The target is StrG, a streptomycin biosynthesis protein from actinomycetes. Its binding site consists mostly of loops, with hydrophobic patches set among charged side chains. The binder is an 81-residue helical miniprotein. Structures and outcomes alike are computed: a prediction, not an experiment, decides how each design ranks.

Target sequence: MRPTVHQYDQGKFDFAAAFREIYRVDDLSTLHADSPMEVLTWQTDQATVFHRQFYAAFDEHIRSRYRGFVAAVAPKVLGTGEFCFQRVPTVRVHLPGNLAVGEFHTDGDYNHKQREVNFWVPVTPTWGSNSVWIEQELGQHDYAPVSLAPGEMIVFDAVNWSHGNKINETGACRVSFDFRCIRLSEYEETGLRSVDAGKGMWIGDYFDVLTEQELAGAGGTQAA

Starting binder: EPRNPYTPEESMKIKELLIRNLRALAEHLKERIRSGEMTREEAREILREAIDYWMRRFGRSLGPYLNREEFERLADELLER

Predicted structure:
């Protein structure tokens, strides 16, 4: 799937407000200003205090909203078939002066071997060196920054489309989350585990399915 | 074959960032050696694992800028100080 920008009802799914509550800040773009900088290596980039706080708060403060969000946006992208989705989304906190997740890559390099559709959802505005950079044509390495505002997301085949980050020189912290969906007609268990979290890449661990009630309760949002 | 997605200036900034992180990690590990929480050999292994990770993640695209032996020598020097 070619990278495409989609809109969603931010008023209904105000993730920025949820993140501000979890981190107890008024402005996520300055999240780095009031916290001691830990030594950040490529190994600790996804294990900062902000990541720990998000995952600790997930079940109580985020989970229901996230599942409602998936129910609202995934069918508009995936079509009429059933799907599974990443049970716990990956949070990203791209601090100024740091390189987020290492070198440019495809997620196929990290045990993502299925026909995944990746949803990348900024919670803060993204531009230039604080954005994710995605190749514009498959395999061409012609990377461009993804400039988005909250209420927008980019959907793409991250398994095959190379993407990455640059050192964040904007002075603003970028907060985002991402998750994957697989159409059940294309779902195949591989027995592989995710590199970062060690979750089994199957329904019941890394992936989950929405209940009929969750799907029925989702308010429709405008298509982009 | 992946190409280097970074400009020469960006590549050098990434190298400088890795060196800064190696120094900071070494200082943290030296504190644990002083406290008796680990041996110097354990600390050296942790630094080598960090370098190995960076070579796997960046070696194909940043190869001209990243030299494993240079980083390993720096790690050894940092632990000796």
């Amino acid at each position: 799937m070619r990278p495409t920008v989609h809109q969603y009802d931010q008023g209904k799914f105000d993730f920025a407000a949820a993140f501000r509550e979890i981190y107890r800040v008024d402005d996520l773009s300055t999240l780095h200003a009031d916290s001691p900088m830990e030594v950040l290596t490529w190994q600790t980039d996804q294990a900062t205090v902000f990541h720990r706080q998000f995952y600790a708060a997930f079940d109580e403060h985020i989970r229901s909203r996230y599942r409602g969000f998936v129910a609202a946006v995934a069918p508009k992208v995936l079509g009429t078939g059933e799907f599974c989705f990443q049970r716990v989304p990956t949070v990203r906190v791209h601090l100024p002066g740091n390189l987020a997740v290492g070198e440019f890559h495809t997620d196929g390099d990290y045990n993502h071997k299925q026909r995944e559709v990746n949803f990348w959802v900024p919670v803060t505005p993204t531009w230039g060196s604080n954005s994710v950079w995605i190749e514009q044509e498959l395999g061409q390495h012609d990377y461009a920054p993804v400039s988005l505002a909250p209420g927008e997301m980019i959907v793409f085949d991250a398994v095959n489309w190379s993407h990455g980050n640059k050192i964040n020189e904007t002075g603003a912290c970028r907060v985002s989350f991402d998750f994957r969906c697989i159409r059940l007609s294309e779902y195949e268990e591989t027995g592989l585990r995710s590199v970062d979290a060690g979750k089994g890449m199957w329904i019941g661990d890394y992936f989950d399915v929405l209940t009929e009630q969750e799907l029925a309760g989702a308010g429709g949002t405008q298509a982009a | 074959e992946p190409r280097n997605p970074y400009t020469p200036e960006e590549s050098m900034k990434i190298k400088e960032l890795l060196i800064r992180n190696l120094r900071a990690l070494a200082e943290h590990l030296k504190e644990r050696i002083r406290s008796g929480e680990m041996t110097r050999e354990e600390a050296r292994e942790i630094l080598r694992e960090a370098i190995d990770y960076w070579m796997r993640r960046f070696g194909r695209s940043l190869g001209p800028y990243l030299n494993r032996e240079e980083f390993e020598r720096l790690a050894d020097e940092l632990l000796e100080r």

Initially, the binder's N-terminal loop rests on target Phe104 and Tyr143, helix 1 crosses target Leu99 and Ile167, and helices 1 and 2 both meet target Trp42. Every swap is made in the binder, and each design is built on and compared with the baseline, the best design so far.

## Design 1: positions 21 and 58

Asn21Lys + Phe58Asn ranks better than the start and becomes the baseline. In helix 1, position 21 trades a hydrogen bond to the backbone of target Leu40 for a salt bridge with target Asp45, which suits the long, positive lysine. In helix 2, Asn58 gives up most of the phenylalanine's packing, while binder Arg57 and Arg60 gain salt bridges to target Asp196 and Asp109. Charge pairing probably outweighs the lost packing, though neither swap is tested alone.

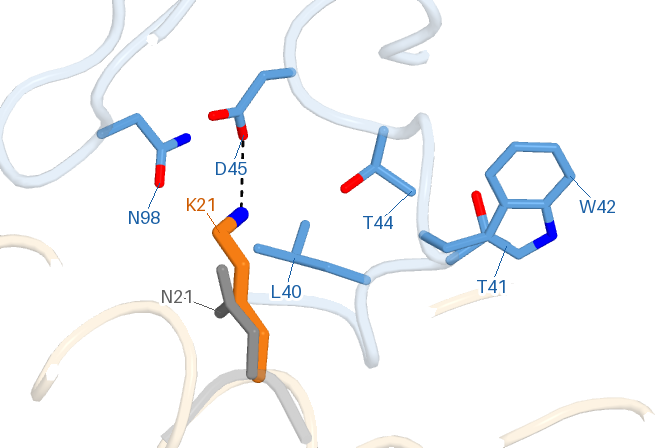
Asn21Lys near target Leu40, Asp45 and Asn98, with the old side chain gray, the new one orange and target residues blue. Each close-up shows one of several predicted models, with close polar atoms joined by dashes; the description keeps to bonds found in a majority of the models.

## Design 2: positions 4, 5 and 29

Asn4Ser + Pro5Gly + Leu29Val ranks better, and all three swaps are kept. Loop position 4 and helix 1 position 29 make no lasting target contact before or after. Gly5 only grazes target Phe104 and Tyr143, where proline packed, but binder Arg3 now lies against target His141. A more flexible loop may allow this adjustment.

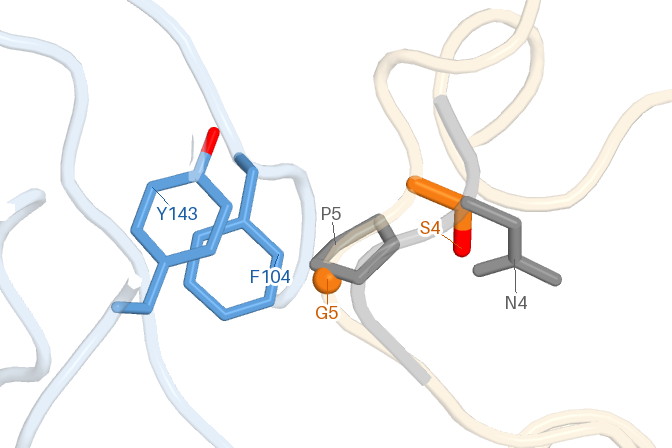
Pro5Gly + Asn4Ser beside target Phe104 and Tyr143.

## Design 3: positions 21 and 58

With Lys21Ser + Asn58Lys, the design ranks worse and is set aside. The short serine touches target Val39 but loses the salt bridge to target Asp45 and the hydrogen bond to target Asn98. Binder Lys58 takes over the pairing with Asp45, suggesting that supplying the charge from helix 2 does not replace everything Lys21 does.

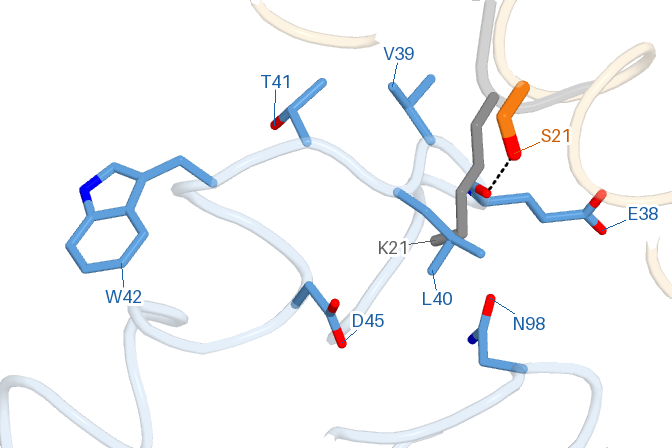
Lys21Ser among target Val39, Asp45 and Asn98.

## Design 4: positions 5 and 54

Gly5Phe + Trp54Val ranks worse, so the baseline stands. The new ring in the loop packs against target Phe104, Trp133, Tyr143 and Lys166. In helix 2, however, valine loses the tryptophan's contact with target Trp42. That aromatic contact plausibly matters more than added loop packing.

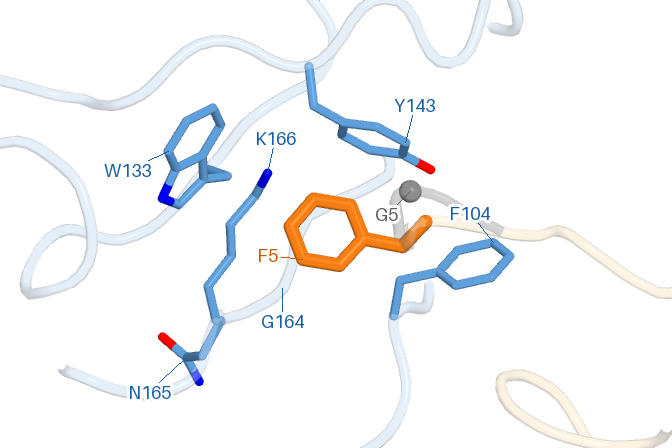
Gly5Phe with target Phe104, Trp133, Tyr143 and Lys166.

## Design 5: positions 10 and 60

The pair Glu10Tyr + Arg60Lys also ranks worse and is dropped. Tyr10 in helix 1 still leans on target Lys166 and adds a hydrogen bond to the backbone of target Ile167, but it cannot keep glutamate's salt bridge to Lys166. Lys60 in helix 2, although still positive, loses the bridge to target Asp109. The broken charge pairs are the likely cost.

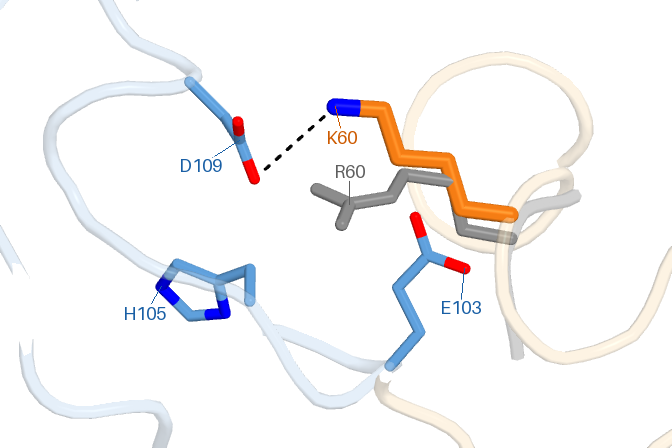
Arg60Lys near target Glu103, His105 and Asp109.

## Design 6: positions 25 and 69

Leu25Gly + Glu69Arg ranks better and is carried forward. Removing the leucine from helix 1 leaves position 25 barely in reach of target Trp42, while binder Lys21 gains a hydrogen bond to target Thr41 and binder Ala24 meets target Glu38. The vacated space may let the helix settle differently. Position 69, in helix 3, stays off the interface, though its charge reversal could suit the site's many acidic residues.

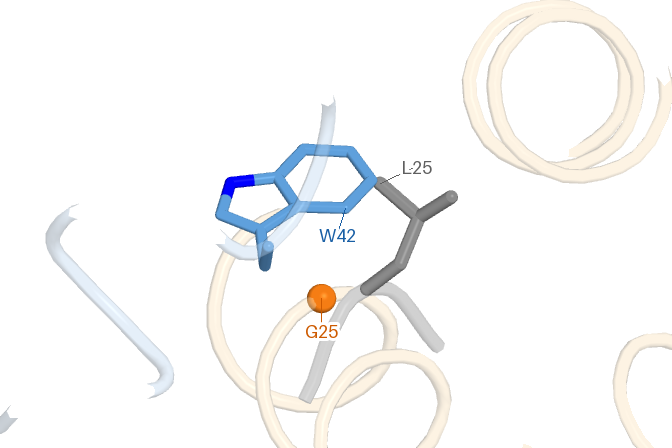
Leu25Gly beside target Trp42.

## Design 7: positions 25 and 57

Gly25Asn + Arg57Gly ranks far worse and is discarded. The binder adopts a different pose, with Asn25 against target Met37 and Val39. Gly57 cannot make arginine's salt bridge to target Asp196 and may also loosen helix 2. Either swap could drive the shift.

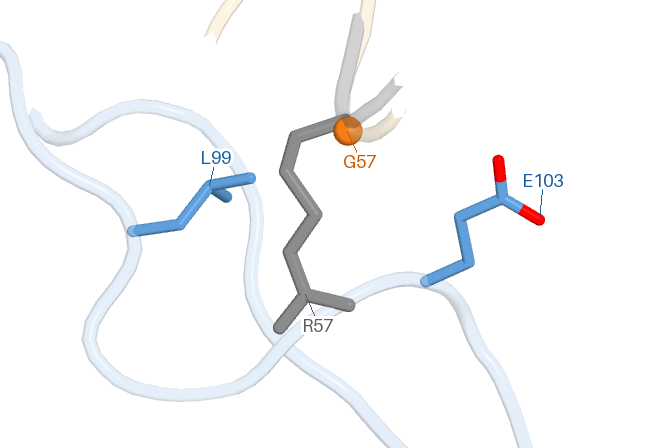
Arg57Gly near target Leu99 and Glu103, with the old binder laid onto the new pose.

## Design 8: positions 10, 21 and 60

Combining Glu10Asp + Lys21Glu + Arg60Leu gives a design that ranks far worse, leaving the baseline unchanged. The binder cannot be placed reliably, so its new contacts are unknown. The replaced residues formed salt bridges with target Lys166, Asp45 and Asp109, respectively. Shortening the first, reversing the second's charge and neutralizing the third plausibly undermines these pairings.

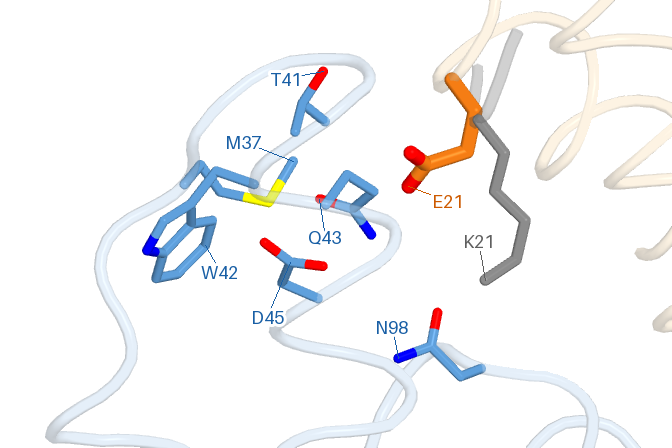
Lys21Glu with target Thr41, Trp42, Asp45 and Asn98.

## Design 9: positions 4 and 5

Ser4Val + Gly5Met ranks about level with the baseline and is not adopted. Val4 loses serine's faint contacts, while Met5 fills in against target Phe104 and Tyr143. Elsewhere, target Asp45 loses its salt bridge with binder Lys21 but gains a hydrogen bond from binder Tyr53. These changes may offset each other.

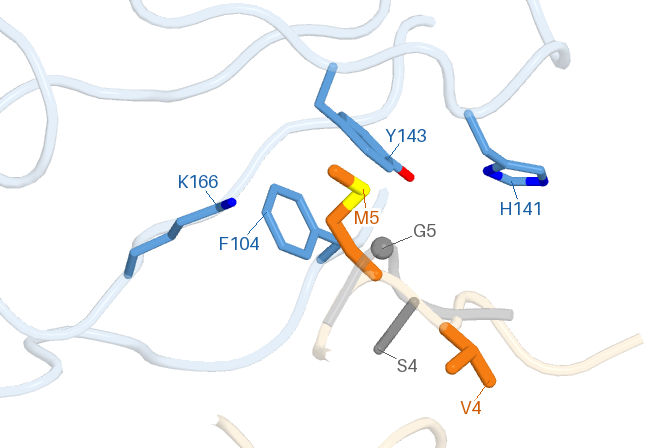
Gly5Met + Ser4Val near target Phe104, His141 and Tyr143.

## Design 10: positions 14 and 53

Ile14Thr + Tyr53Val ranks far worse, and neither swap is kept. In the baseline, Ile14 of helix 1 covers target Leu99 and Ile167, and Tyr53 of helix 2 rests on target Thr44. No dependable pose emerges for the variant. A smaller, polar threonine probably fits the hydrophobic patch poorly, and valine lacks tyrosine's reach.

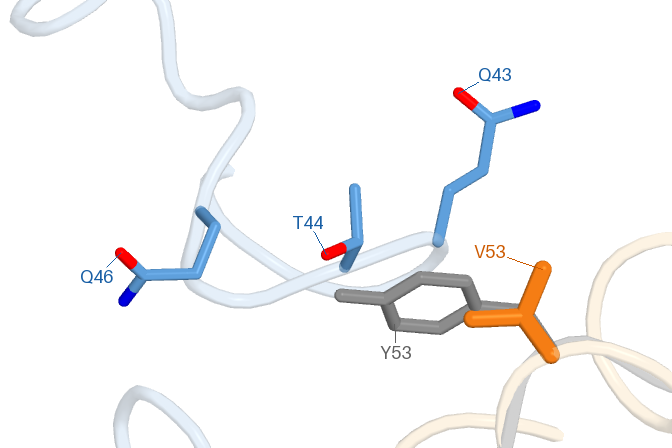
Tyr53Val, laid onto the baseline's pose, near target Gln43, Thr44 and Gln46.

## Design 11: positions 6 and 13

With Tyr6Thr + Lys13His, the design again ranks far worse and is set aside. Loop residue Tyr6 had packed against target Glu103, Phe104 and Lys166 and hydrogen-bonded to the target backbone at Gly102 and Asn165. Lys13 in helix 1 had paired with target Glu169. The new pose is too uncertain to read, but a short threonine and a mostly neutral histidine seem unlikely to preserve those contacts.

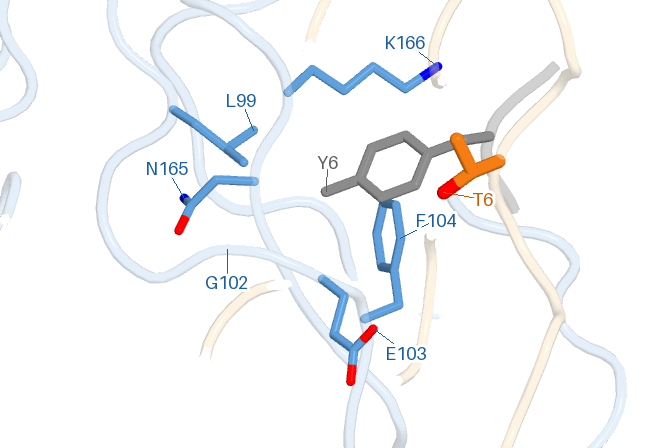
Tyr6Thr, laid onto the baseline's pose, among target Gly102, Phe104, Asn165 and Lys166.

## Design 12: positions 2 and 11

Pro2Lys + Ser11Lys ranks better and becomes the baseline. Neither old residue held a steady target contact. Now Lys2 in the loop just brushes target His141, and Lys11 in helix 1 remains unengaged. The contacts do not explain the gain, although added positive charge may help at a distance.

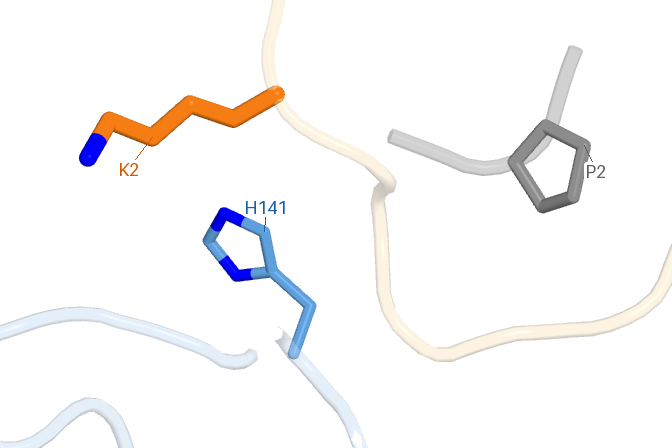
Pro2Lys beside target His141, with the old binder laid onto the new pose.

## Design 13: positions 20 and 53

Arg20Lys + Tyr53Ile ranks worse, so the baseline holds. Lys20 in helix 1 loses arginine's packing and salt bridge with target Glu38. Ile53 loses tyrosine's contact with target Thr44 and its hydrogen bond to the backbone of target Asp45. Preserving charge or hydrophobicity appears insufficient when shape and hydrogen-bonding groups change.

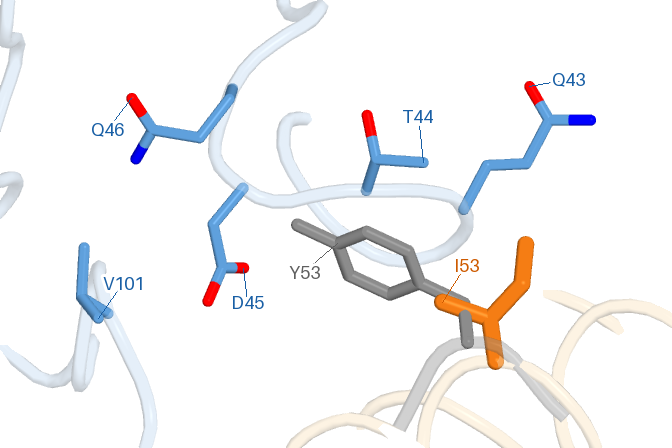
Tyr53Ile near target Gln43, Thr44 and Asp45.

## Design 14: positions 10, 14 and 61

The triple swap Glu10Asp + Ile14Tyr + Ser61Lys ranks far worse and is dropped. Asp10 keeps the bridge to target Lys166, and Tyr14 still covers target Leu99 and Ile167, adding a hydrogen bond to the target backbone. In helix 2, Lys61 loses serine's hydrogen bonds to target Glu103, and neighboring Arg60 parts from target Asp109. These losses are the visible suspects, though strain from the bulky tyrosine cannot be excluded.

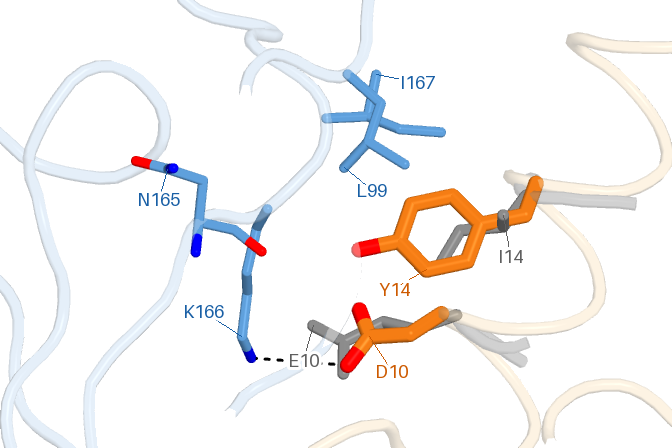
Ile14Tyr + Glu10Asp with target Leu99, Asn165, Lys166 and Ile167.

## Design 15: positions 2 and 53

Lys2Tyr + Tyr53Val ranks worse and is not kept. Tyr2 gives up a positive charge and gains a hydrogen bond to the backbone of target Phe104, while Val53 loses contact with target Thr44 and Asp45. Every design that replaces Tyr53 falls behind, which suggests that it matters, although it never changes alone.

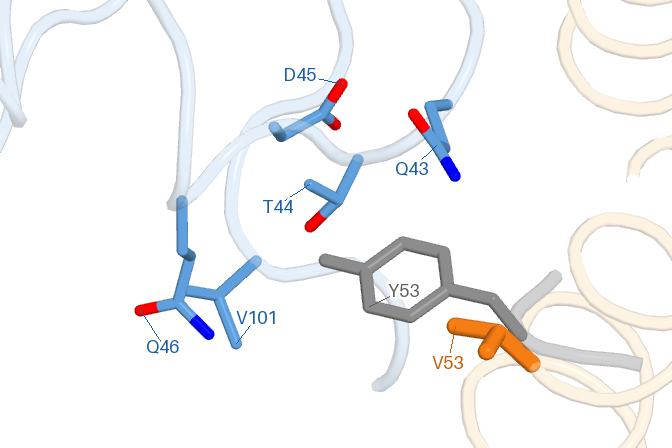
Tyr53Val beside target Gln43, Thr44 and Asp45.

## Design 16: positions 25 and 58

Gly25Leu + Asn58Leu ranks worse, and the baseline remains. Where the old residues made only glancing contact, Leu25 packs against target Trp42 and Leu58 against target Leu99, Gly102 and Glu103. Yet binder Tyr6, Leu17 and Arg20 lose packing with target Glu103, Met37 and Glu38, respectively. Added bulk may nudge the binder away from these contacts.

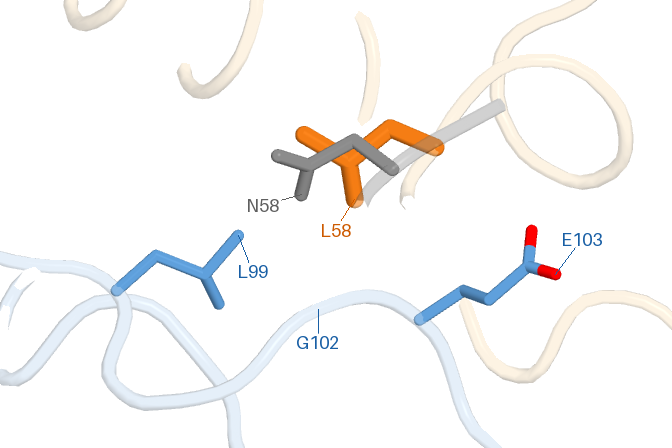
Asn58Leu near target Leu99, Gly102 and Glu103.

## The resulting binder

Design 12 is the best overall, ranking far better than the start, with a confidently predicted interface. It carries Pro2Lys + Asn4Ser + Pro5Gly + Ser11Lys + Asn21Lys + Leu25Gly + Leu29Val + Phe58Asn + Glu69Arg.

Final binder: EKRSGYTPEEKMKIKELLIRKLRAGAEHVKERIRSGEMTREEAREILREAIDYWMRRNGRSLGPYLNRREFERLADELLER

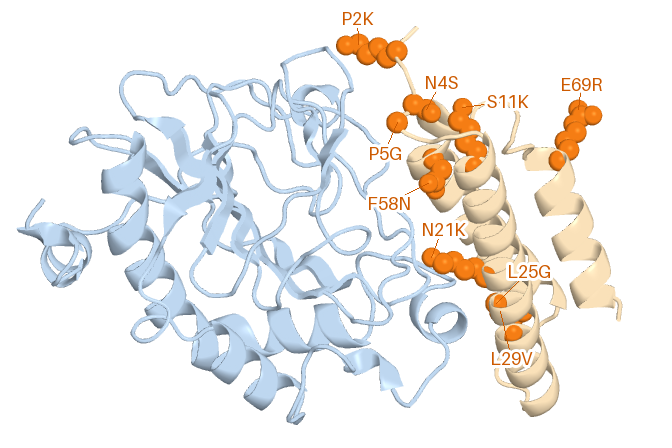
The final complex, with the target pale blue, the binder pale orange and side chains that differ from the start as orange spheres.

The predictions favor a binder that answers the target's acidic residues with long, positive side chains: Lys13 for target Glu169, Arg20 for Glu38, Lys21 for Asp45, Arg57 for Asp196 and Arg60 for Asp109. They also favor an acidic residue at binder position 10, facing target Lys166, and a small hydrogen-bonding serine at 61, facing target Glu103. The modelled packing relies on binder Ile14 and Leu17 over target Leu99 and Ile167, and on the binder's aromatic Tyr6, Tyr53 and Trp54 against target Phe104, Thr44 and Trp42, respectively.

Because the swaps come in groups, each preference is an inference. On that footing, the predictions favor glycine at binder position 25 and asparagine at 58, and show no clear benefit from bulk at 5. They argue against shrinking the aromatic anchors, removing or reversing paired charges, and assuming that lysine can stand in for arginine.